Interviewer: The target is a response regulator from Bradyrhizobium, possibly a single domain of it: MNKLQLKVLIVEDEFFIALDAEEQVKSLGHTVVGTAVSAEQAIQLAGQERPDVVLMDIRLAGPTDGITAALEIRSRYGVEAIFVTANTDPSTLARAQSIDPVGVLQKPLTKDRLATQLARFAKKQ

The starting design is a 91-residue minibinder: SEMKKEVRRLRRYFRFFLRLFPLKKGEIPEAKEIMREIRPIVKALAKDPEFGEELEDIVDDIDEVINDKDEPEEIKEIARKIIRKLEKMLQ

A model of the two together, with the target as the first chain:
């Protein structure tokens, strides 16, 4: 059964970018179950809120990046990630793709690209 | 009015701040950094005479968080106070 409304966890450490991502997710009819500013918070919220999918910035402040956080969330909770990136490091993009995420979106996040990725995820469920 | 649109925008910022913060005993520096990012926006809006005094009071509240508070509940209480002030301006 394809889900028409997804529970999305947003992981983004820049305040105004995170707020914009929340507004876009909500405008597409989905629910934002939380917003994390660090890998540690992302892992904690994924366990607490049990999202359908994580919208994960690859670069996060602190010692743990978004790729590592996505692997931990998948391992612990079976929840997959769509990565968001500024596309400034091809080796980082290769690392992100190597874990077979739901998808990779480039910043700036646009409503159309986000809608496409969430629809693809919903079809795979 | 145009200033009420800006006041509603600020209310969104502080409501979002509160949603980010409830999980964060170890996150005080990050909460303060967010307040430092919001502060210049409020300060610029305070130049408008319609709500200038009220917005300067909110700048003072932001500075209290940045400079004086180190407990999550204290910071959240000030953010709630700011929201109440913004809501009063919209009445």

What does the site look like?

Designer: All structures and binding effects here are computed, not measured. The target offers a hydrophobic patch of Phe15, Phe16, Ala18 and Leu19, with Thr35 and Val37 on a neighbouring loop. Around it lie the acidic Asp13, Glu14, Glu22 and Glu23, plus Lys26 and Gln41.

The binder's first helix covers the patch with Tyr13, Leu20 and its own Phe16, while Arg19 forms a salt bridge with target Glu22. Its second helix adds Ile34, Ile38 and Ile41 against the target's two phenylalanines.

Interviewer: Suppose the binder's first replacements are phenylalanine 16 to threonine and isoleucine 34 to tyrosine. What happens to binding?

Designer: Predicted binding decreases sharply. Binder Phe16 originally touches target Phe15, Ala18, Leu19, Glu22 and Thr35, and Ile34 rests on target Phe15. The variant has no reliable placement. Threonine may cover too little, or tyrosine may crowd the interface.

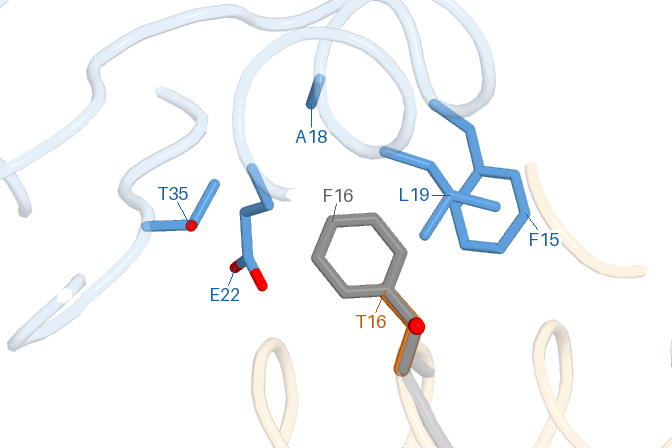
Phenylalanine 16 to threonine, overlaid on the earlier pose, with the old side chain gray, the new one orange, and target residues including Phe15 and Leu19 blue. The close-ups each come from a single predicted structure, whose polar contacts are dashed; some don't hold up in repeat predictions, and the text doesn't count them.

Interviewer: Is phenylalanine 16 to valine with isoleucine 34 to valine better, worse or the same as the running best?

Designer: Far worse in the prediction, with no dependable pose. Both replacements remain hydrophobic but shrink side chains that meet target Phe15, which could leave gaps.

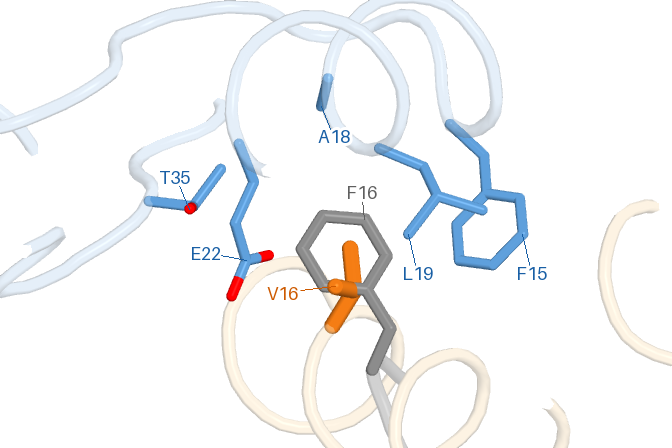
Phenylalanine 16 to valine, near target Phe15, Ala18 and Leu19.

Interviewer: Is phenylalanine 16 to arginine with arginine 19 to asparagine an improvement?

Designer: No, it's a large predicted step backward. The pose is uncertain, but the replacements would put a charge against the hydrophobic patch and remove the one that pairs with target Glu22.

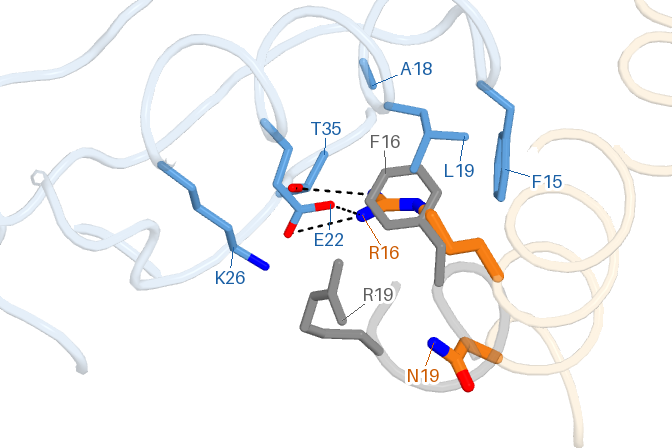
Phenylalanine 16 to arginine and arginine 19 to asparagine, near target Phe15, Glu22 and Lys26.

Interviewer: Does phenylalanine 16 to isoleucine with glutamate 37 to methionine weaken the interaction?

Designer: Yes, the modelled interaction weakens greatly, and no clear pose emerges. Binder Glu37, on the second helix, only grazes the target's phenylalanines, so I suspect the lost ring more.

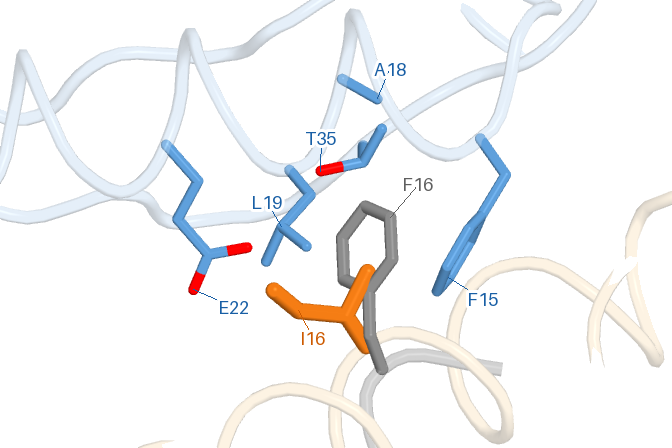
Phenylalanine 16 to isoleucine, near target Phe15, Ala18 and Leu19.

Interviewer: Should phenylalanine 16 to methionine with phenylalanine 17 to tryptophan count as a gain of binding?

Designer: No, it loses much of its predicted binding and cannot be placed reliably. Flexible methionine may substitute poorly for a flat ring, and tryptophan adds bulk where binder Phe17 only brushes target Phe15.

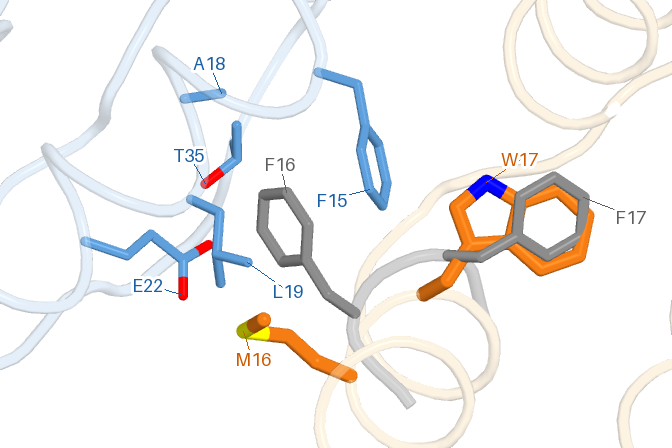
Phenylalanine 16 to methionine and phenylalanine 17 to tryptophan, overlaid on the earlier pose near target Phe15 and Leu19.

Interviewer: What happens with phenylalanine 16 to histidine and isoleucine 58 to valine?

Designer: Computed binding falls steeply, so the starting design remains the running best. With the pose unresolved, I can only infer that histidine's ring is too polar or small. Binder Ile58, on the third helix, has no consistent target contact, though shortening it might affect the fold.

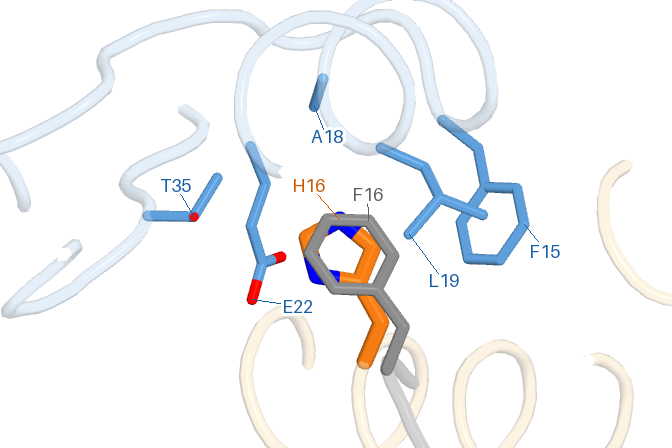
Phenylalanine 16 to histidine, near target Phe15, Leu19 and Glu22.

Interviewer: Is tyrosine 13 to isoleucine with lysine 25 to glycine better, worse or the same?

Designer: Better, by prediction, and it becomes the running best. Ile13 keeps tyrosine's contacts with target Phe15 and Leu19 but gives up target Phe16. Binder position 25, in a loop, makes no lasting contact either way.

The pose also shifts. Binder Arg9 gains a salt bridge to target Glu23, Phe17 settles against target Phe15, and Leu23's backbone takes over from Glu27 in hydrogen bonding to target Gln41. Binder Arg19 moves away from the like charge of target Lys26. This reseating may explain the gain, but neither replacement can be credited alone.

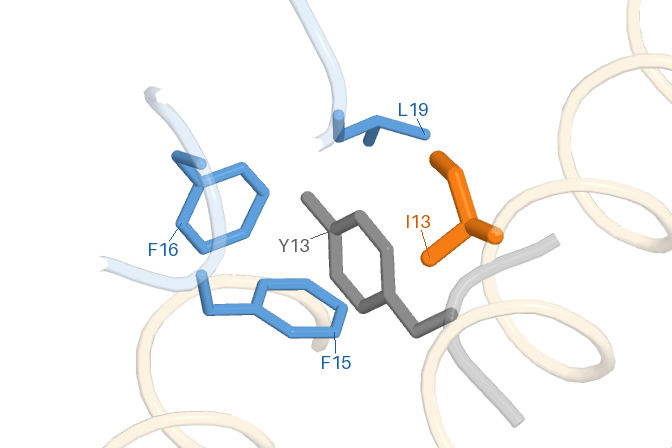
Tyrosine 13 to isoleucine, near target Phe15, Phe16 and Leu19.

Interviewer: Does leucine 23 to serine with glutamate 37 to tyrosine improve on that?

Designer: No, it's a major predicted setback. Binder Leu23 lies against target Gln41 and bonds to it through the backbone, whereas serine only skims Gln41 and target Val37. Binder position 37 touches target Phe16 either way, so the visible loss is at 23.

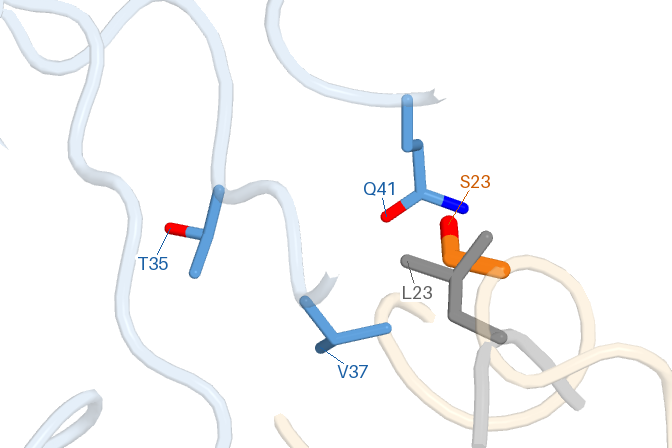
Leucine 23 to serine, near target Thr35, Val37 and Gln41.

Interviewer: Does leucine 20 to phenylalanine with leucine 23 to alanine weaken the interaction?

Designer: No, the modelled interaction tightens, and both replacements carry forward. Binder Leu20 reaches target Phe15 and Val37; phenylalanine extends that to Asp13, Glu14 and Ala18. Ala23 retains the backbone hydrogen bond to target Gln41 and rests on Val37, although binder Phe16 loses target Thr35. A broad ring with a small neighbour one helical turn away plausibly fits this surface better than two leucines.

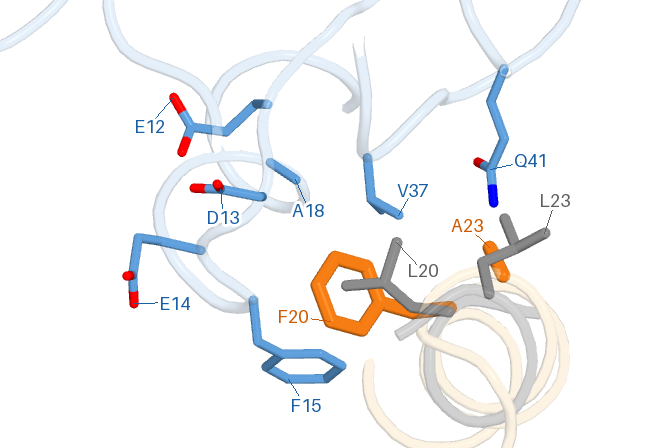
Leucine 20 to phenylalanine and leucine 23 to alanine, near target Asp13, Phe15, Val37 and Gln41.

Interviewer: Is phenylalanine 16 to methionine with glutamate 37 to phenylalanine a gain-of-binding variant?

Designer: No, the predicted loss is large. Methionine keeps the ring's partners and adds target Thr35, and position 37 still meets target Phe16. However, binder Ile13 and Phe17 leave target Phe15, Arg19 loses its salt bridge, and binder Arg12 approaches the like-charged target Lys26. The cost may lie in those surrounding changes.

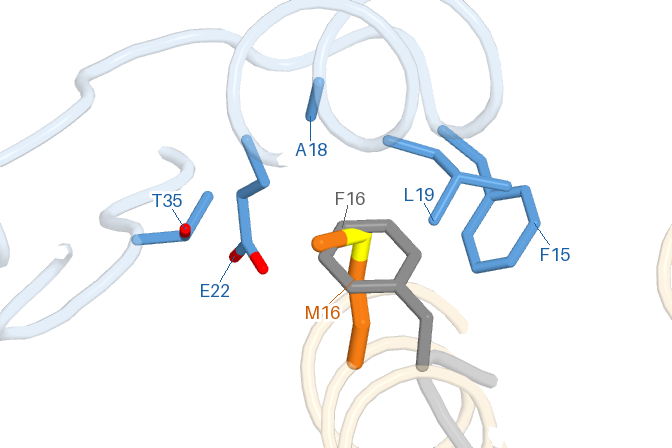
Phenylalanine 16 to methionine, near target Phe15, Glu22 and Thr35.

Interviewer: Suppose the step is isoleucine 13 to phenylalanine with alanine 23 to serine. What happens?

Designer: Binding is expected to drop sharply. Phe13 adds target Phe16 and Leu19 to isoleucine's contact with Phe15, but binder Ile41 loses target Phe16. Ser23 stays on target Val37 without the backbone bond to Gln41. Both serine variants lack that bond, which suggests it matters.

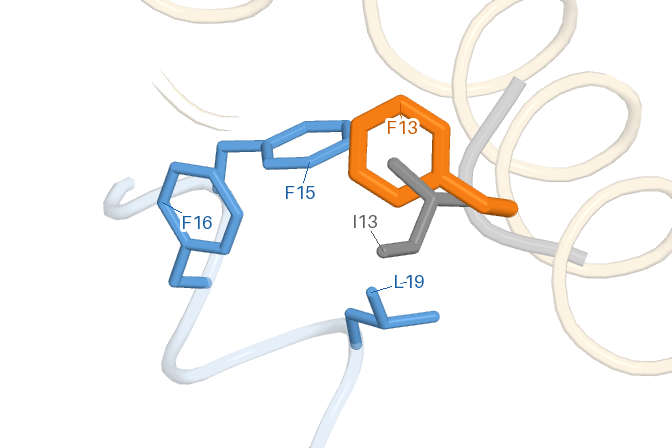
Isoleucine 13 to phenylalanine, near target Phe15, Phe16 and Leu19.

Interviewer: How does arginine 9 to asparagine with phenylalanine 17 to tyrosine compare with the running best?

Designer: It's predicted to be worse. Binder Arg9 only grazes target Glu23 at this stage, and asparagine makes no stable contact. Tyr17 meets target Phe15 as phenylalanine does. These small differences explain little, though losing a positive charge near an acid or burying a hydroxyl could hurt.

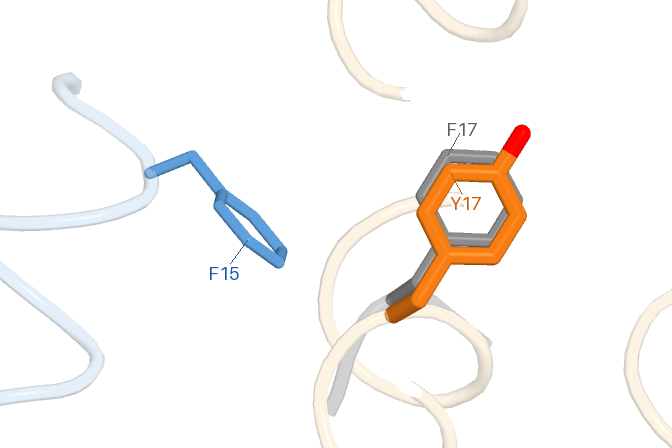
Phenylalanine 17 to tyrosine, beside target Phe15.

Interviewer: Is phenylalanine 17 to aspartate with arginine 19 to leucine an improvement?

Designer: No, predicted binding is far poorer, and the placement is unreliable. Aspartate would set a charge against target Phe15, while leucine cannot form the salt bridge to target Glu22.

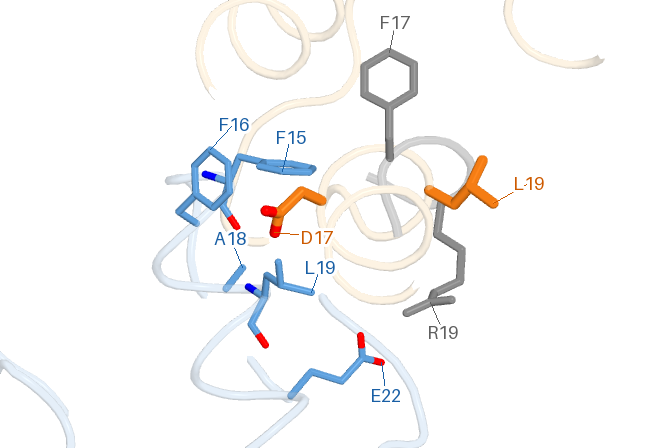
Arginine 19 to leucine and phenylalanine 17 to aspartate, overlaid on the earlier pose near target Phe15 and Glu22.

Interviewer: Does phenylalanine 16 to isoleucine with phenylalanine 20 to leucine weaken the interaction?

Designer: Yes, severely in the prediction, leaving no trustworthy pose. The two binder rings share target Phe15 and Ala18, and smaller branched side chains probably cannot cover the same area.

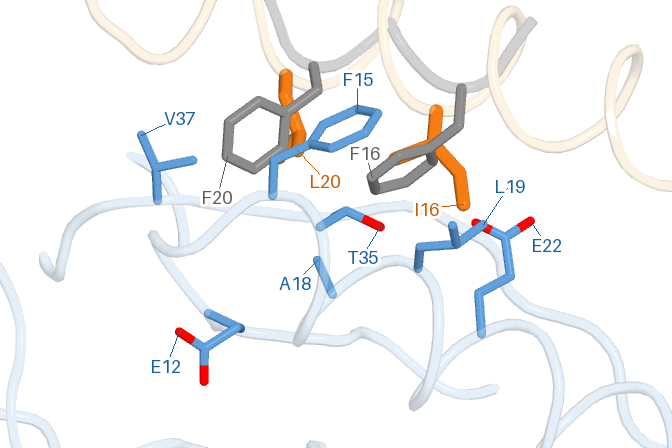
Phenylalanine 20 to leucine and phenylalanine 16 to isoleucine, near target Phe15, Ala18 and Val37.

Interviewer: Does phenylalanine 16 to isoleucine gain binding when paired with glutamate 37 to arginine?

Designer: No, it loses computed binding heavily. Ile16 retains only target Phe15, giving up Ala18, Leu19 and Glu22, while position 37 stays against target Phe16. Binder Phe20 also loses target Ala18, and Ala23 its bond to target Gln41, so the disturbance seems to spread along the helix.

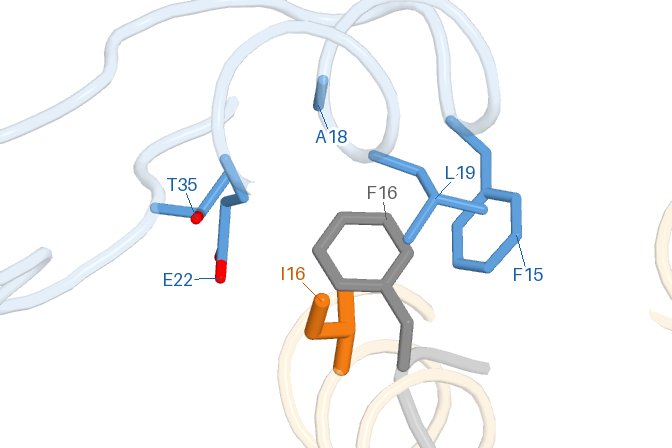
Phenylalanine 16 to isoleucine, with target Phe15, Ala18, Leu19 and Glu22.

Interviewer: What happens with phenylalanine 20 to tyrosine and isoleucine 38 to tyrosine?

Designer: Predicted binding decreases greatly. Tyr20 loses target Asp13 and Ala18, and Tyr38 keeps target Phe16 but loses Phe15. The backbone bond to target Gln41 goes too. Larger, more polar side chains may not seat well here.

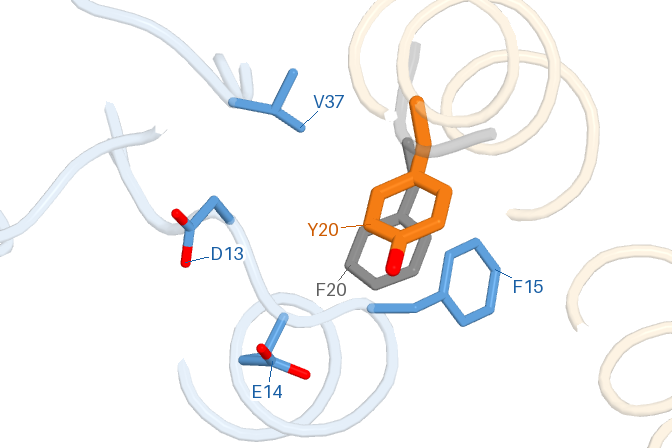
Phenylalanine 20 to tyrosine, with the old binder overlaid on the new pose near target Asp13, Glu14, Phe15 and Val37.

Interviewer: Is lysine 24 to serine with isoleucine 38 to valine better, worse or the same?

Designer: Worse, as modelled. Binder Lys24 hydrogen bonds to the backbone of target Asp13 and touches Val37; serine keeps only the latter contact. Val38 still meets target Phe16 but misses Phe15. Both replacements appear to lack reach.

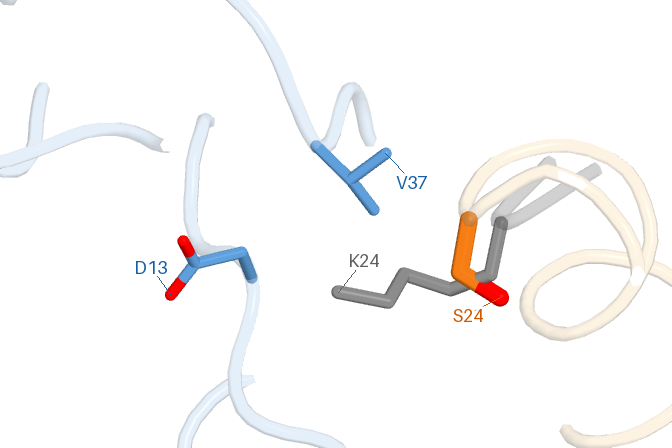
Lysine 24 to serine, near target Asp13 and Val37.

Interviewer: Is proline 22 to lysine with lysine 88 to arginine an improvement?

Designer: Yes, a predicted improvement, and the new running best. Neither position, on the binder's first and fourth helices respectively, contacts the target consistently before or after. Elsewhere, binder Phe16 regains target Thr35 and Lys24 settles against target Asp13, while binder Arg12 loses a salt bridge to target Glu23 and Ile41 loses target Phe16. That trade doesn't clearly explain the gain. Removing proline may steady the binding helix, but its effect isn't isolated.

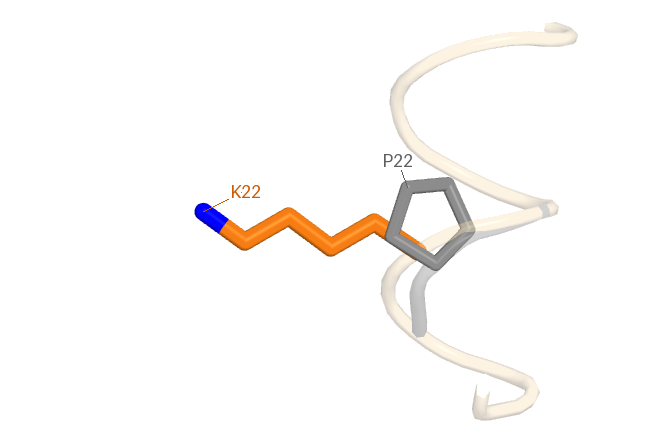
Proline 22 to lysine, with no target residue close enough to draw.

Interviewer: Does phenylalanine 16 to valine with arginine 19 to lysine weaken the interaction?

Designer: Yes, the predicted interaction weakens. Lys19 preserves the salt bridge to target Glu22, but Val16 reaches only target Phe15 and Leu19, losing Ala18, Glu22 and Thr35. That smaller footprint is the likelier cause.

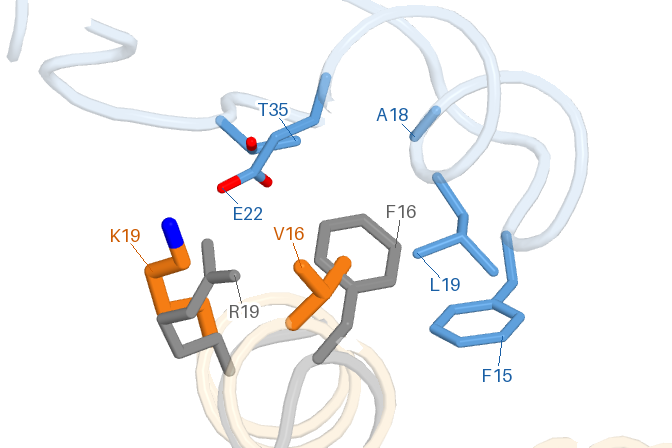
Phenylalanine 16 to valine and arginine 19 to lysine, near target Phe15, Leu19 and Glu22.

Interviewer: Which design is best overall?

Designer: The one combining tyrosine 13 to isoleucine, leucine 20 to phenylalanine, proline 22 to lysine, leucine 23 to alanine, lysine 25 to glycine and lysine 88 to arginine. It has a confidently modelled interface and far better predicted binding than the start. Its sequence is: SEMKKEVRRLRRIFRFFLRFFKAKGGEIPEAKEIMREIRPIVKALAKDPEFGEELEDIVDDIDEVINDKDEPEEIKEIARKIIRKLERMLQ

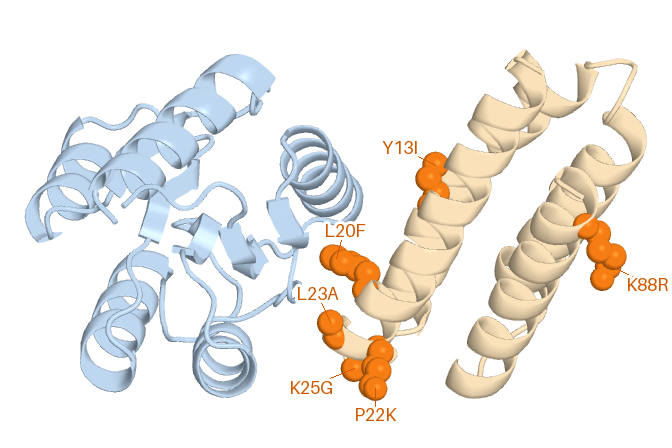
The final complex, with the target pale blue, the binder pale orange and side chains that differ from the start as orange spheres.

Interviewer: So what does this target want from a binder?

Designer: The predictions favor surrounding target Phe15 with hydrophobic side chains: phenylalanines at binder positions 16, 17 and 20, supported by isoleucines at 34 and 38. The rings at 16 and 20 spread furthest across the site. At the rim, they favor positive charges at binder 9 and 19 facing target Glu23 and Glu22, a small nonpolar residue at 23 with its backbone bonded to target Gln41, and a long hydrogen-bond donor at 24 reaching target Asp13.

They argue against giving up phenylalanine at binder 16, adding polarity at 17, 20 or 23, or resizing 34 and 38, and they lean toward isoleucine over a ring at 13 and away from proline at 22. Because every replacement comes paired with another, each single-position preference remains an inference.